The target is a heavy metal transport/detoxification protein, or possibly one domain of it. Its binding site combines a face of beta strands with neighbouring loops and helical turns, mixing hydrophobic and acidic side chains.

Target sequence: MEKASMYIFGMSCAGCVASVKMALEDVPGVKHAAVDLEQCMAVVEYEAPATVEQLEMAVKEAGFTVEK

Starting antibody Fv: VH: EVQLLESGGGLVQPGGSLRLSCAASGFTIDTYYMSWVRQAPGKGLEWVSSIFVELDLTYYADSVKGRFTISRDNSKNTLYLQMNSLRAEDTAVYYCARQHSKEDSEEGGLGVWGQGTTVTVSS VL: QAVLTQPASLSASPGASASLTCTLRSGIRLGDYFIQWYQQKPGSPPQYLLRYLSDSNKQQGSGVPSRFSGSKDASANAGILLISGLQSEDEADYYCMIYYRIQAVFGGGTKLTVL

Folding the sequences together gives this model.
Amino acid sequence: MEKASMYIFGMSCAGCVASVKMALEDVPGVKHAAVDLEQCMAVVEYEAPATVEQLEMAVKEAGFTVEK
Amino acid sequence: EVQLLESGGGLVQPGGSLRLSCAASGFTIDTYYMSWVRQAPGKGLEWVSSIFVELDLTYYADSVKGRFTISRDNSKNTLYLQMNSLRAEDTAVYYCARQHSKEDSEEGGLGVWGQGTTVTVSS
Amino acid sequence: QAVLTQPASLSASPGASASLTCTLRSGIRLGDYFIQWYQQKPGSPPQYLLRYLSDSNKQQGSGVPSRFSGSKDASANAGILLISGLQSEDEADYYCMIYYRIQAVFGGGTKLTVL
């Protein structure tokens, strides 16, 4: 079980948090994603086949900027 | 009613160790960011350490990294700060704090604080 | 490294307004971060007042009077806590804070005196 954190910019409301959480949890291999608006970040618990690159892409495709 | 109560402060010599406790009531710590924030006499607030309890992820200020360890015991609903290799500059009131909520939160900030426990490091 | 700078003290008269500034050193855009404000009275823990990202994304702490408000000055890369209609009970220490790369970064605090 792997854990990753990423910084997410552009989140402005609870709806944005929910969208990011869903996008991350939809990646195959993700067990849980916790998204924090105030800290501009997400923490993801995952295993294969999920990769950090897929997690970052999922957030970007949801419309948000990602930094590591 | 949501409350945090710190304990375990006291007088200790430089190089010594001390363990602080923060007992939580009215909520379970399992899904929260929990923090230790300290305040030296006559000085400002300084963040010390945080734990995201759900994923057991810990974070430390550079000034305490390698000397302090944040941990918890979910069965006691309690947060801990193990402080080793204590220095005079660690003298402070230590507060335990909780973020209001991390999910669907309309309220922000460190909204729950304990009353603090005093640590004095003196030779 | 994120550093928040606040003036050490500020004085203002009852009924007037006080504008407390919190400047983030250059290289990090304050506009990207929620700035949070905390009040601390002697002998007490800090209390959360409010957070401000933008006019469309701000939140007043529960029970915090509306005379407390937040804003930002983009040209100065600074957050502002405005306290209008000052009352003697507003005399306190005020801290700003941001989360930067998971770390909670506090300013040095401003002691507000109501004369």
């Amino acid at each position: 079980m792997e854990k990753a954190s990423m910084y997410i910019f552009g989140m402005s409301c609870a709806g944005c948090v929910a969208s990011v959480k869903m996008a991350l949890e939809d990646v195959p291999g993700v067990k849980h994603a916790a998204v924090d608006l105030e800290q501009c970040m997400a923490v993801v618990e995952y295993e294969a086949p999920a990769t950090v690159e897929q997690l970052e892409m999922a957030v970007k495709e949801a419309g948000f900027t990602v930094e590591k | 009613e949501v409350q945090l109560l710190e304990s375990g402060g006291g007088l200790v010599q430089p190089g010594g160790s001390l363990r602080l406790s923060c007992a939580a009531s009215g909520f379970t710590i399992d899904t929260y960011y929990m923090s230790w924030v300290r305040q030296a006499p006559g000085k400002g607030l300084e963040w010390v350490s945080s734990i995201f309890v759900e994923l057991d992820l810990t974070y430390y200020a550079d000034s305490v990294k390698g000397r302090f360890t944040i941990s918890r015991d979910n069965s006691k609903n309690t947060l801990y700060l193990q402080m080793n290799s204590l220095r005079a500059e660690d003298t402070a009131v230590y507060y335990c704090a909780r973020q209001h909520s991390k999910e669907d939160s309309e309220e922000g900030g460190l909204g729950v604080w304990g009353q603090g426990t005093t640590v004095t490091v003196s030779s | 490294q994120a550093v928040l700078t606040q003036p050490a003290s500020l004085s203002a008269s009852p009924g007037a307004s006080a504008s407390l500034t919190c400047t983030l050193r250059s290289g990090i855009r304050l506009g990207d971060y929620f700035i949070q404000w905390y009040q601390q009275k002697p002998g007490s823990p800090p209390q959360y007042l409010l957070r401000y990202l933008s006019d469309s994304n701000k939140q007043q702490g529960s029970g915090v009077p509306s005379r407390f408000s937040g804003s930002k000055d983009a040209s100065a890369n600074a957050g502002i806590l405005l306290i209008s209609g000052l009352q003697s009970e507003d005399e306190a220490d005020y801290y700003c804070m941001i989360y930067y790369r998971i770390q909670a970064v506090f300013g040095g605090g401003t002691k507000l005196t109501v004369l």

All structures and binding outcomes here come from computation, not experiment. HC and LC mark the antibody's heavy and light chains, each numbered sequentially. Each candidate makes one substitution in the parent, the best design so far.

Is tyrosine in place of HC Lys102 better, worse or a tie?

Result: Far better in the prediction, and it becomes the parent. In CDR-H3, lysine only grazes target Val35 and Asp36, whereas tyrosine lies against Ala34 and Asp36 and hydrogen-bonds to His32. A broad ring with a polar tip seems to suit this mixed surface.

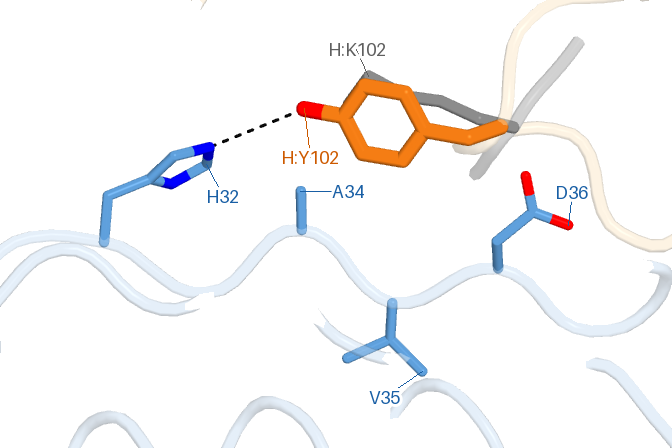
Tyrosine (new, orange) in place of HC Lys102 (old, gray), with target His32, Ala34, Val35 and Asp36 in blue. The close-ups each come from a single predicted structure, whose polar contacts are dashed; some don't hold up in repeat predictions, and the text doesn't count them.

What does aspartate in place of HC Tyr102 do to the interaction?

Result: It greatly loosens the modelled interaction. The ring's contacts disappear, leaving a glancing touch on target Val35. Aspartate is probably too short, and target Asp36 may repel it.

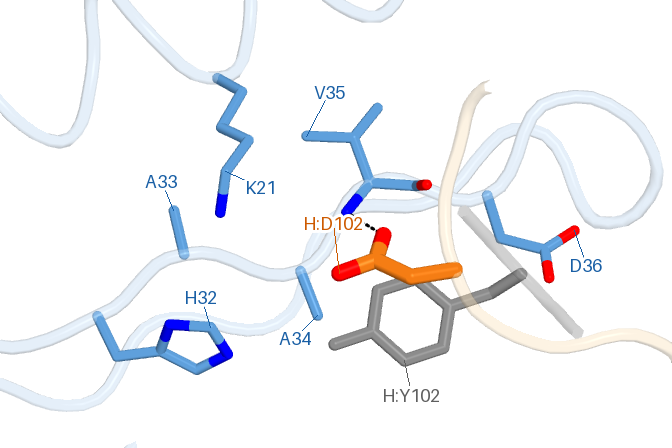
Aspartate in place of HC Tyr102, with target His32, Ala34, Val35 and Asp36.

What happens to binding with leucine in place of LC Tyr33?

Result: Predicted binding is roughly unchanged, and the parent stays. Either side chain rests against target Phe9, suggesting that this CDR-L1 contact needs hydrophobic surface but no ring.

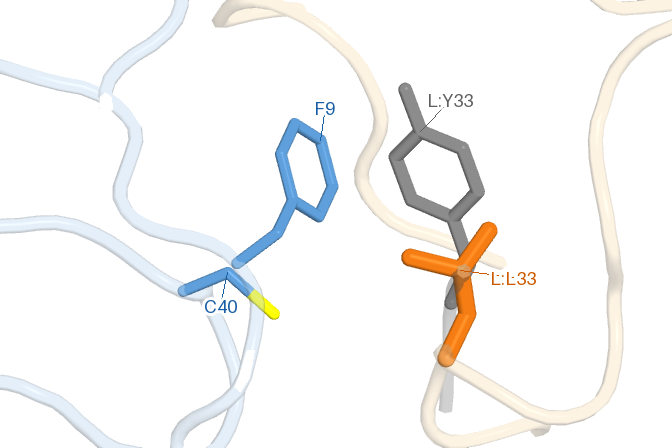
Leucine in place of LC Tyr33, with target Phe9 and Cys40.

Is threonine in place of LC Tyr99 affinity-enhancing, affinity-reducing or neutral?

Result: Strongly affinity-reducing, as computed. This CDR-L3 tyrosine lies across target Glu38 and Gln39. Threonine may be too small to cover them, but the candidate yields no reliable complex to inspect.

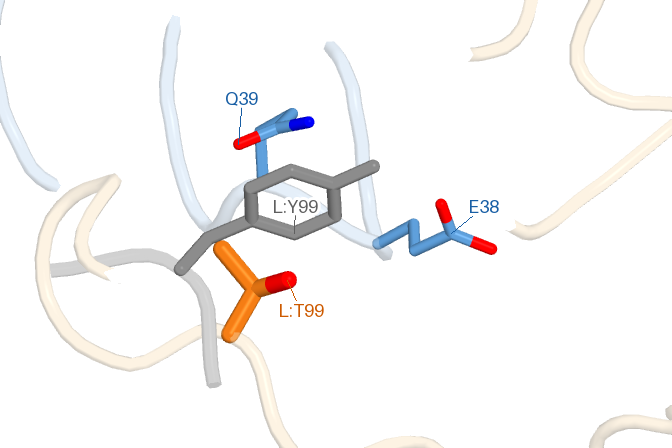
Threonine in place of LC Tyr99, with target Glu38 and Gln39.

Does methionine in place of HC Tyr102 come out better, worse or tied?

Result: Far worse in the model. Methionine still meets target Asp36 but loses Ala34 and the hydrogen bond to His32. A flexible hydrophobic chain apparently cannot stand in for tyrosine.

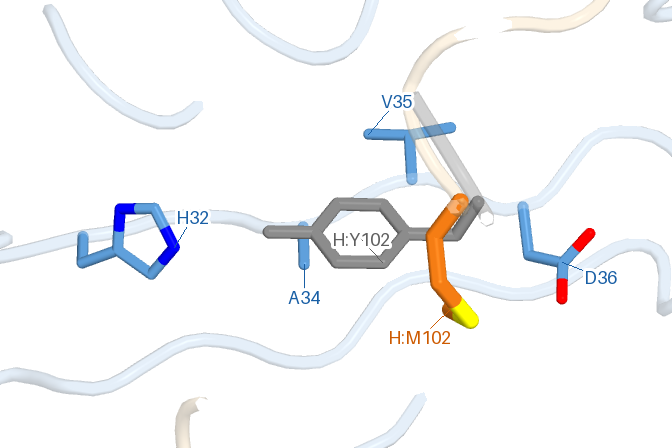
Methionine in place of HC Tyr102, with target His32, Ala34 and Asp36.

How does aspartate in place of HC His100 affect the interaction?

Result: The predicted interaction loosens sharply. This CDR-H3 histidine only brushes target Glu38, and aspartate makes no lasting contact. However, HC Tyr102 loses its packing against target Ala34 and Asp36, so added negative charge near these acids may displace the loop.

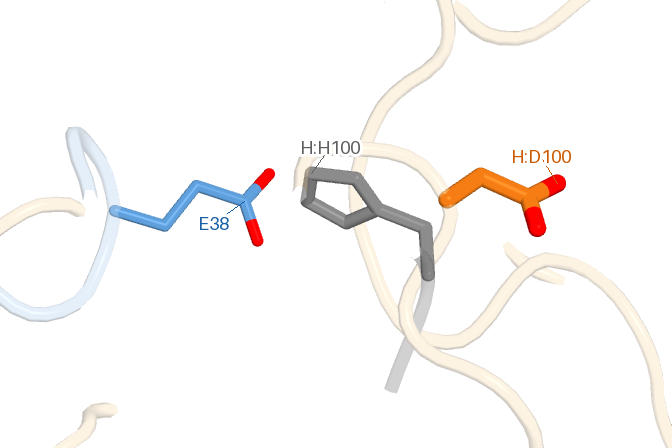
Aspartate in place of HC His100, with target Glu38.

What becomes of binding with leucine in place of HC Phe52?

Result: Binding is predicted to weaken. The CDR-H2 ring covers target Ala34, while leucine finds no stable partner, and HC Glu54 loses its hydrogen bond to target His32. The ring's reach probably matters.

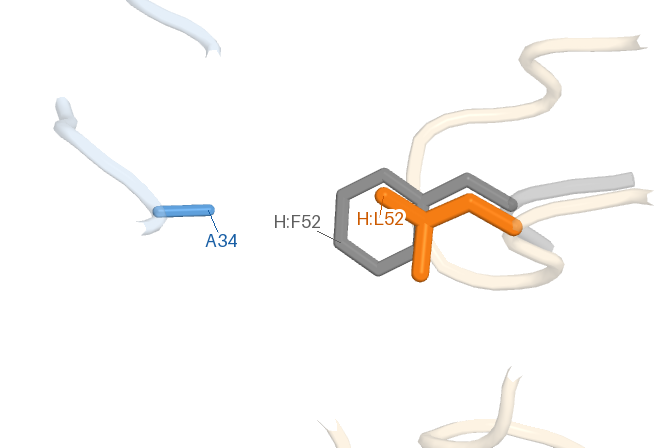
Leucine in place of HC Phe52, with target Ala34.

Does phenylalanine in place of LC Tyr99 enhance affinity, reduce it or prove neutral?

Result: Neutral by prediction, so the parent keeps tyrosine. Phenylalanine preserves the packing against target Glu38 and Gln39, although HC Gln99 loses its hydrogen bond to the latter. Taken with threonine, this suggests that the ring matters more than the hydroxyl.

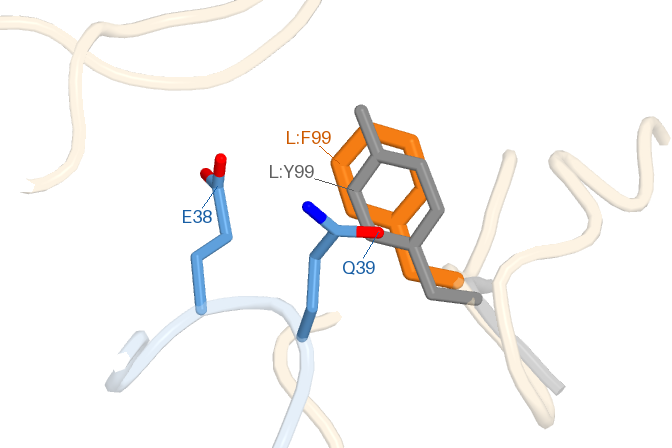
Phenylalanine in place of LC Tyr99, with target Glu38 and Gln39.

Better, worse or a tie: which describes tyrosine in place of LC Arg101?

Result: A predicted tie, and arginine stays. Both residues contact target Tyr7 from CDR-L3. Tyrosine exchanges a salt bridge to target Glu67 and a hydrogen bond to the Lys68 backbone for contact with Phe9 and Glu67, including a hydrogen bond to the latter. The trade appears even.

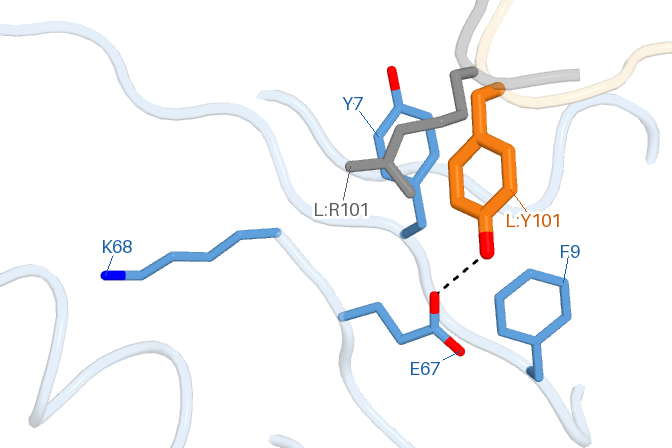
Tyrosine in place of LC Arg101, with target Tyr7, Phe9, Glu67 and Lys68.

What does glycine in place of HC Ser105 do to the interaction?

Result: It loosens the computed interaction. Serine nestles against target Ala14 and Leu37, and glycine holds neither. Removing the side chain may also make CDR-H3 more mobile.

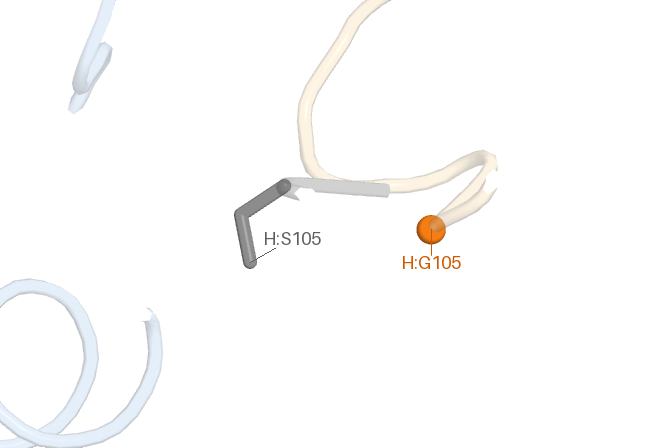
Glycine in place of HC Ser105, with the old binder overlaid on the new pose and no target residue near enough to draw.

How does binding respond to serine in place of LC Phe34?

Result: It is expected to become much weaker. This CDR-L1 ring sits against target Leu37 and Glu38. Small, polar serine probably cannot replace that surface, though its complex is too uncertain to confirm this.

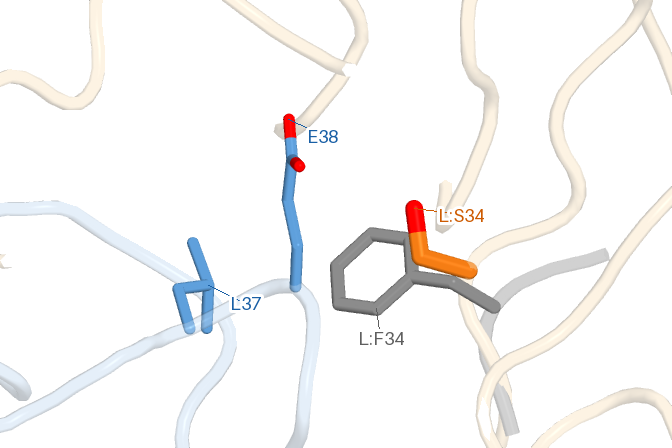
Serine in place of LC Phe34, with target Leu37 and Glu38.

Is lysine in place of HC His100 affinity-enhancing, affinity-reducing or neutral?

Result: Strongly affinity-reducing in the prediction, with no trustworthy structure to explain why. Since both charges fare badly here, histidine may support the loop through its shape.

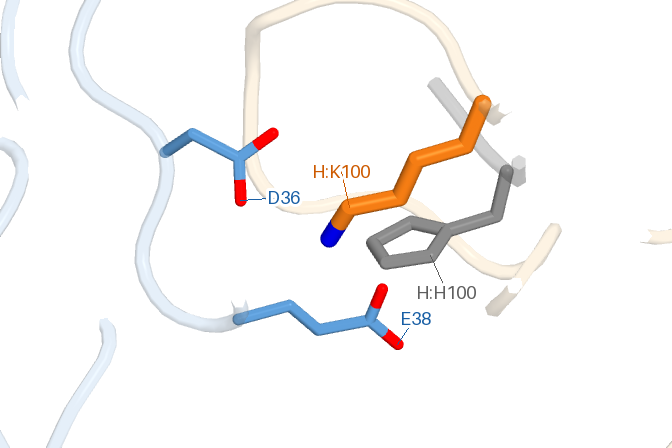
Lysine in place of HC His100, with target Asp36 and Glu38.

Is lysine in place of HC Gln99 better, worse or a tie?

Result: Far worse, as modelled. This CDR-H3 glutamine hydrogen-bonds to target Asp36 and Gln39. Lysine forms salt bridges with Asp36 and Glu38 and still touches Gln39, so contacts alone do not explain the drop. Burying its charge may cost more than the bridges repay.

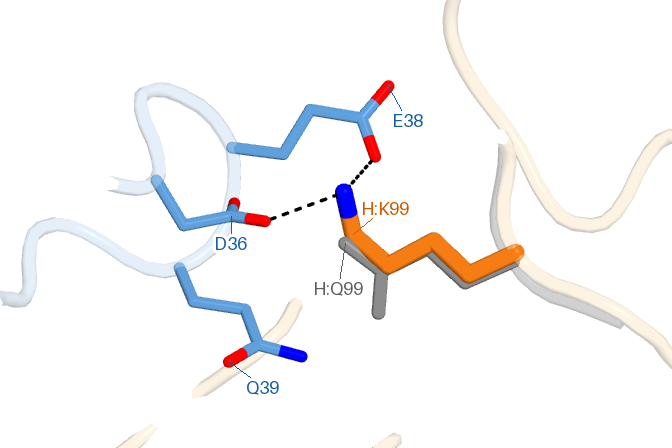
Lysine in place of HC Gln99, with target Asp36, Glu38 and Gln39.

How does phenylalanine in place of LC Asn57 alter the interaction?

Result: It loosens the predicted interaction. In CDR-L2, asparagine hydrogen-bonds to the backbone of target Ser12. Phenylalanine touches Ser12, Cys13 and Leu37 but cannot make that bond. Contacts with target His32 and Asp36 also drop away, suggesting that the bulk shifts the antibody.

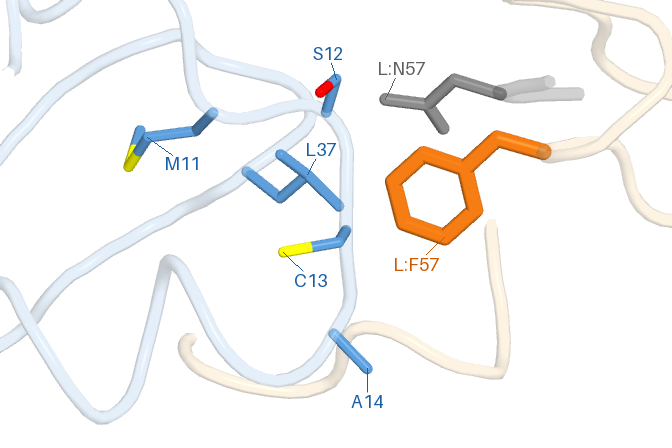
Phenylalanine in place of LC Asn57, with target Ser12, Cys13 and Leu37.

What happens to binding with aspartate in place of HC Glu54?

Result: Computed binding gets much weaker. Glutamate reaches from CDR-H2 to hydrogen-bond with target His32, which aspartate scarcely meets. The charge is the same, so the shorter chain is the likely cause.

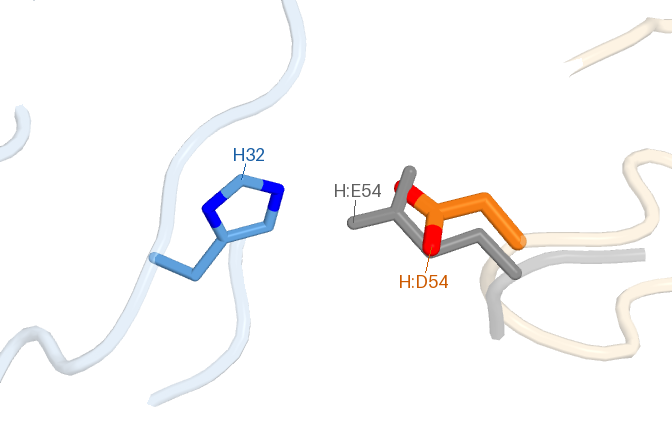
Aspartate in place of HC Glu54, with target His32.

Would you class alanine in place of LC Ile102 as affinity-enhancing, affinity-reducing or neutral?

Result: Affinity-enhancing in the model, and it becomes the parent. This CDR-L3 position gives up target Tyr7 but keeps Met41. Meanwhile HC Tyr33 gains packing against target Met41, and HC Gln99 against target Gln39. Less bulk may let these neighbours settle closer.

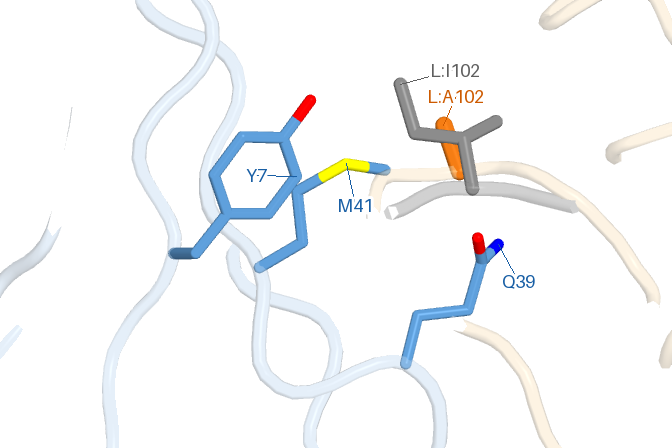
Alanine in place of LC Ile102, with target Tyr7, Gln39 and Met41.

Does valine in place of HC Leu57 come out better, worse or tied?

Result: Better by prediction, and it is carried forward. Both residues contact target Lys3 and Val43, but HC Phe52 now also reaches Val43, and HC Tyr59 hydrogen-bonds to target Ser5. The shorter side chain may seat CDR-H2 more snugly, although LC Arg101 loses its salt bridge to target Glu67.

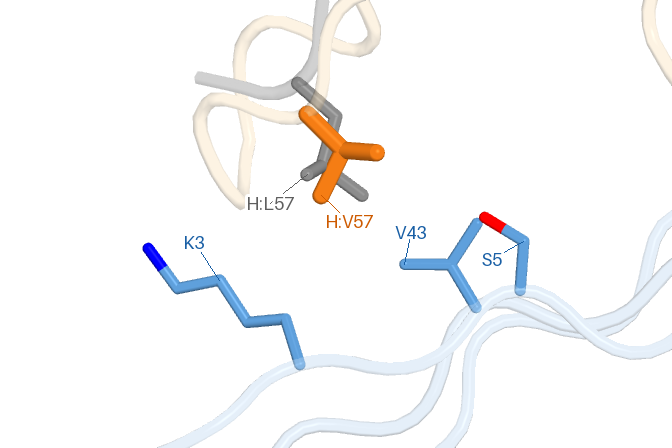
Valine in place of HC Leu57, with target Lys3, Ser5 and Val43.

The best design overall combines tyrosine in place of HC Lys102, alanine in place of LC Ile102 and valine in place of HC Leu57. It is predicted to bind far better than the start, with a confidently modelled interface.

Final sequence: VH: EVQLLESGGGLVQPGGSLRLSCAASGFTIDTYYMSWVRQAPGKGLEWVSSIFVELDVTYYADSVKGRFTISRDNSKNTLYLQMNSLRAEDTAVYYCARQHSYEDSEEGGLGVWGQGTTVTVSS VL: QAVLTQPASLSASPGASASLTCTLRSGIRLGDYFIQWYQQKPGSPPQYLLRYLSDSNKQQGSGVPSRFSGSKDASANAGILLISGLQSEDEADYYCMIYYRAQAVFGGGTKLTVL

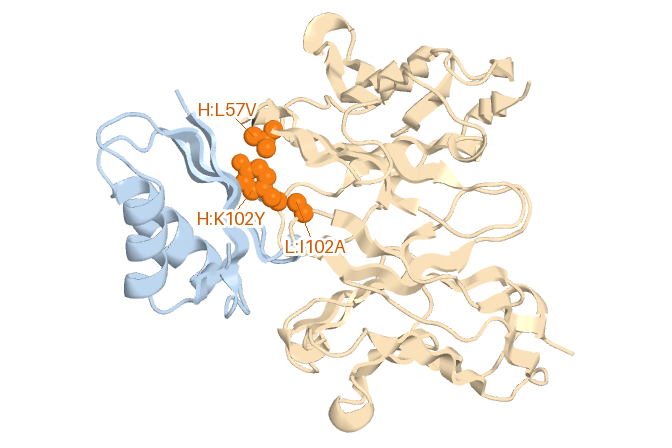
The final complex, with the target pale blue, the antibody pale orange and the substituted side chains as orange spheres.

What, then, does this target want? Around target Asp36 to Gln39, the predictions favor rings at HC 102, LC 34 and LC 99. Tyrosine leads those tried at HC 102, although its hydrogen bond to target His32 is absent from the final model. Polar partners complete this patch: HC Gln99 bonds to target Asp36 and Gln39, while LC Gln36, LC Arg51 and the HC Gly109 backbone, none varied here, hold target Glu38.

Along the strands, the predictions favor the reach of HC Phe52 and HC Glu54, with compact hydrophobic residues at HC 57 and LC 102. Near target Ser12 and Ala14 they favor small, polar LC Asn57 and HC Ser105. LC 33 tolerates leucine, and LC 101 tolerates tyrosine. The models argue against removing the central rings, shortening HC Glu54, placing a bulky ring at LC 57, putting either charge at HC 100, or using lysine at HC 99 simply because the nearby surface is acidic.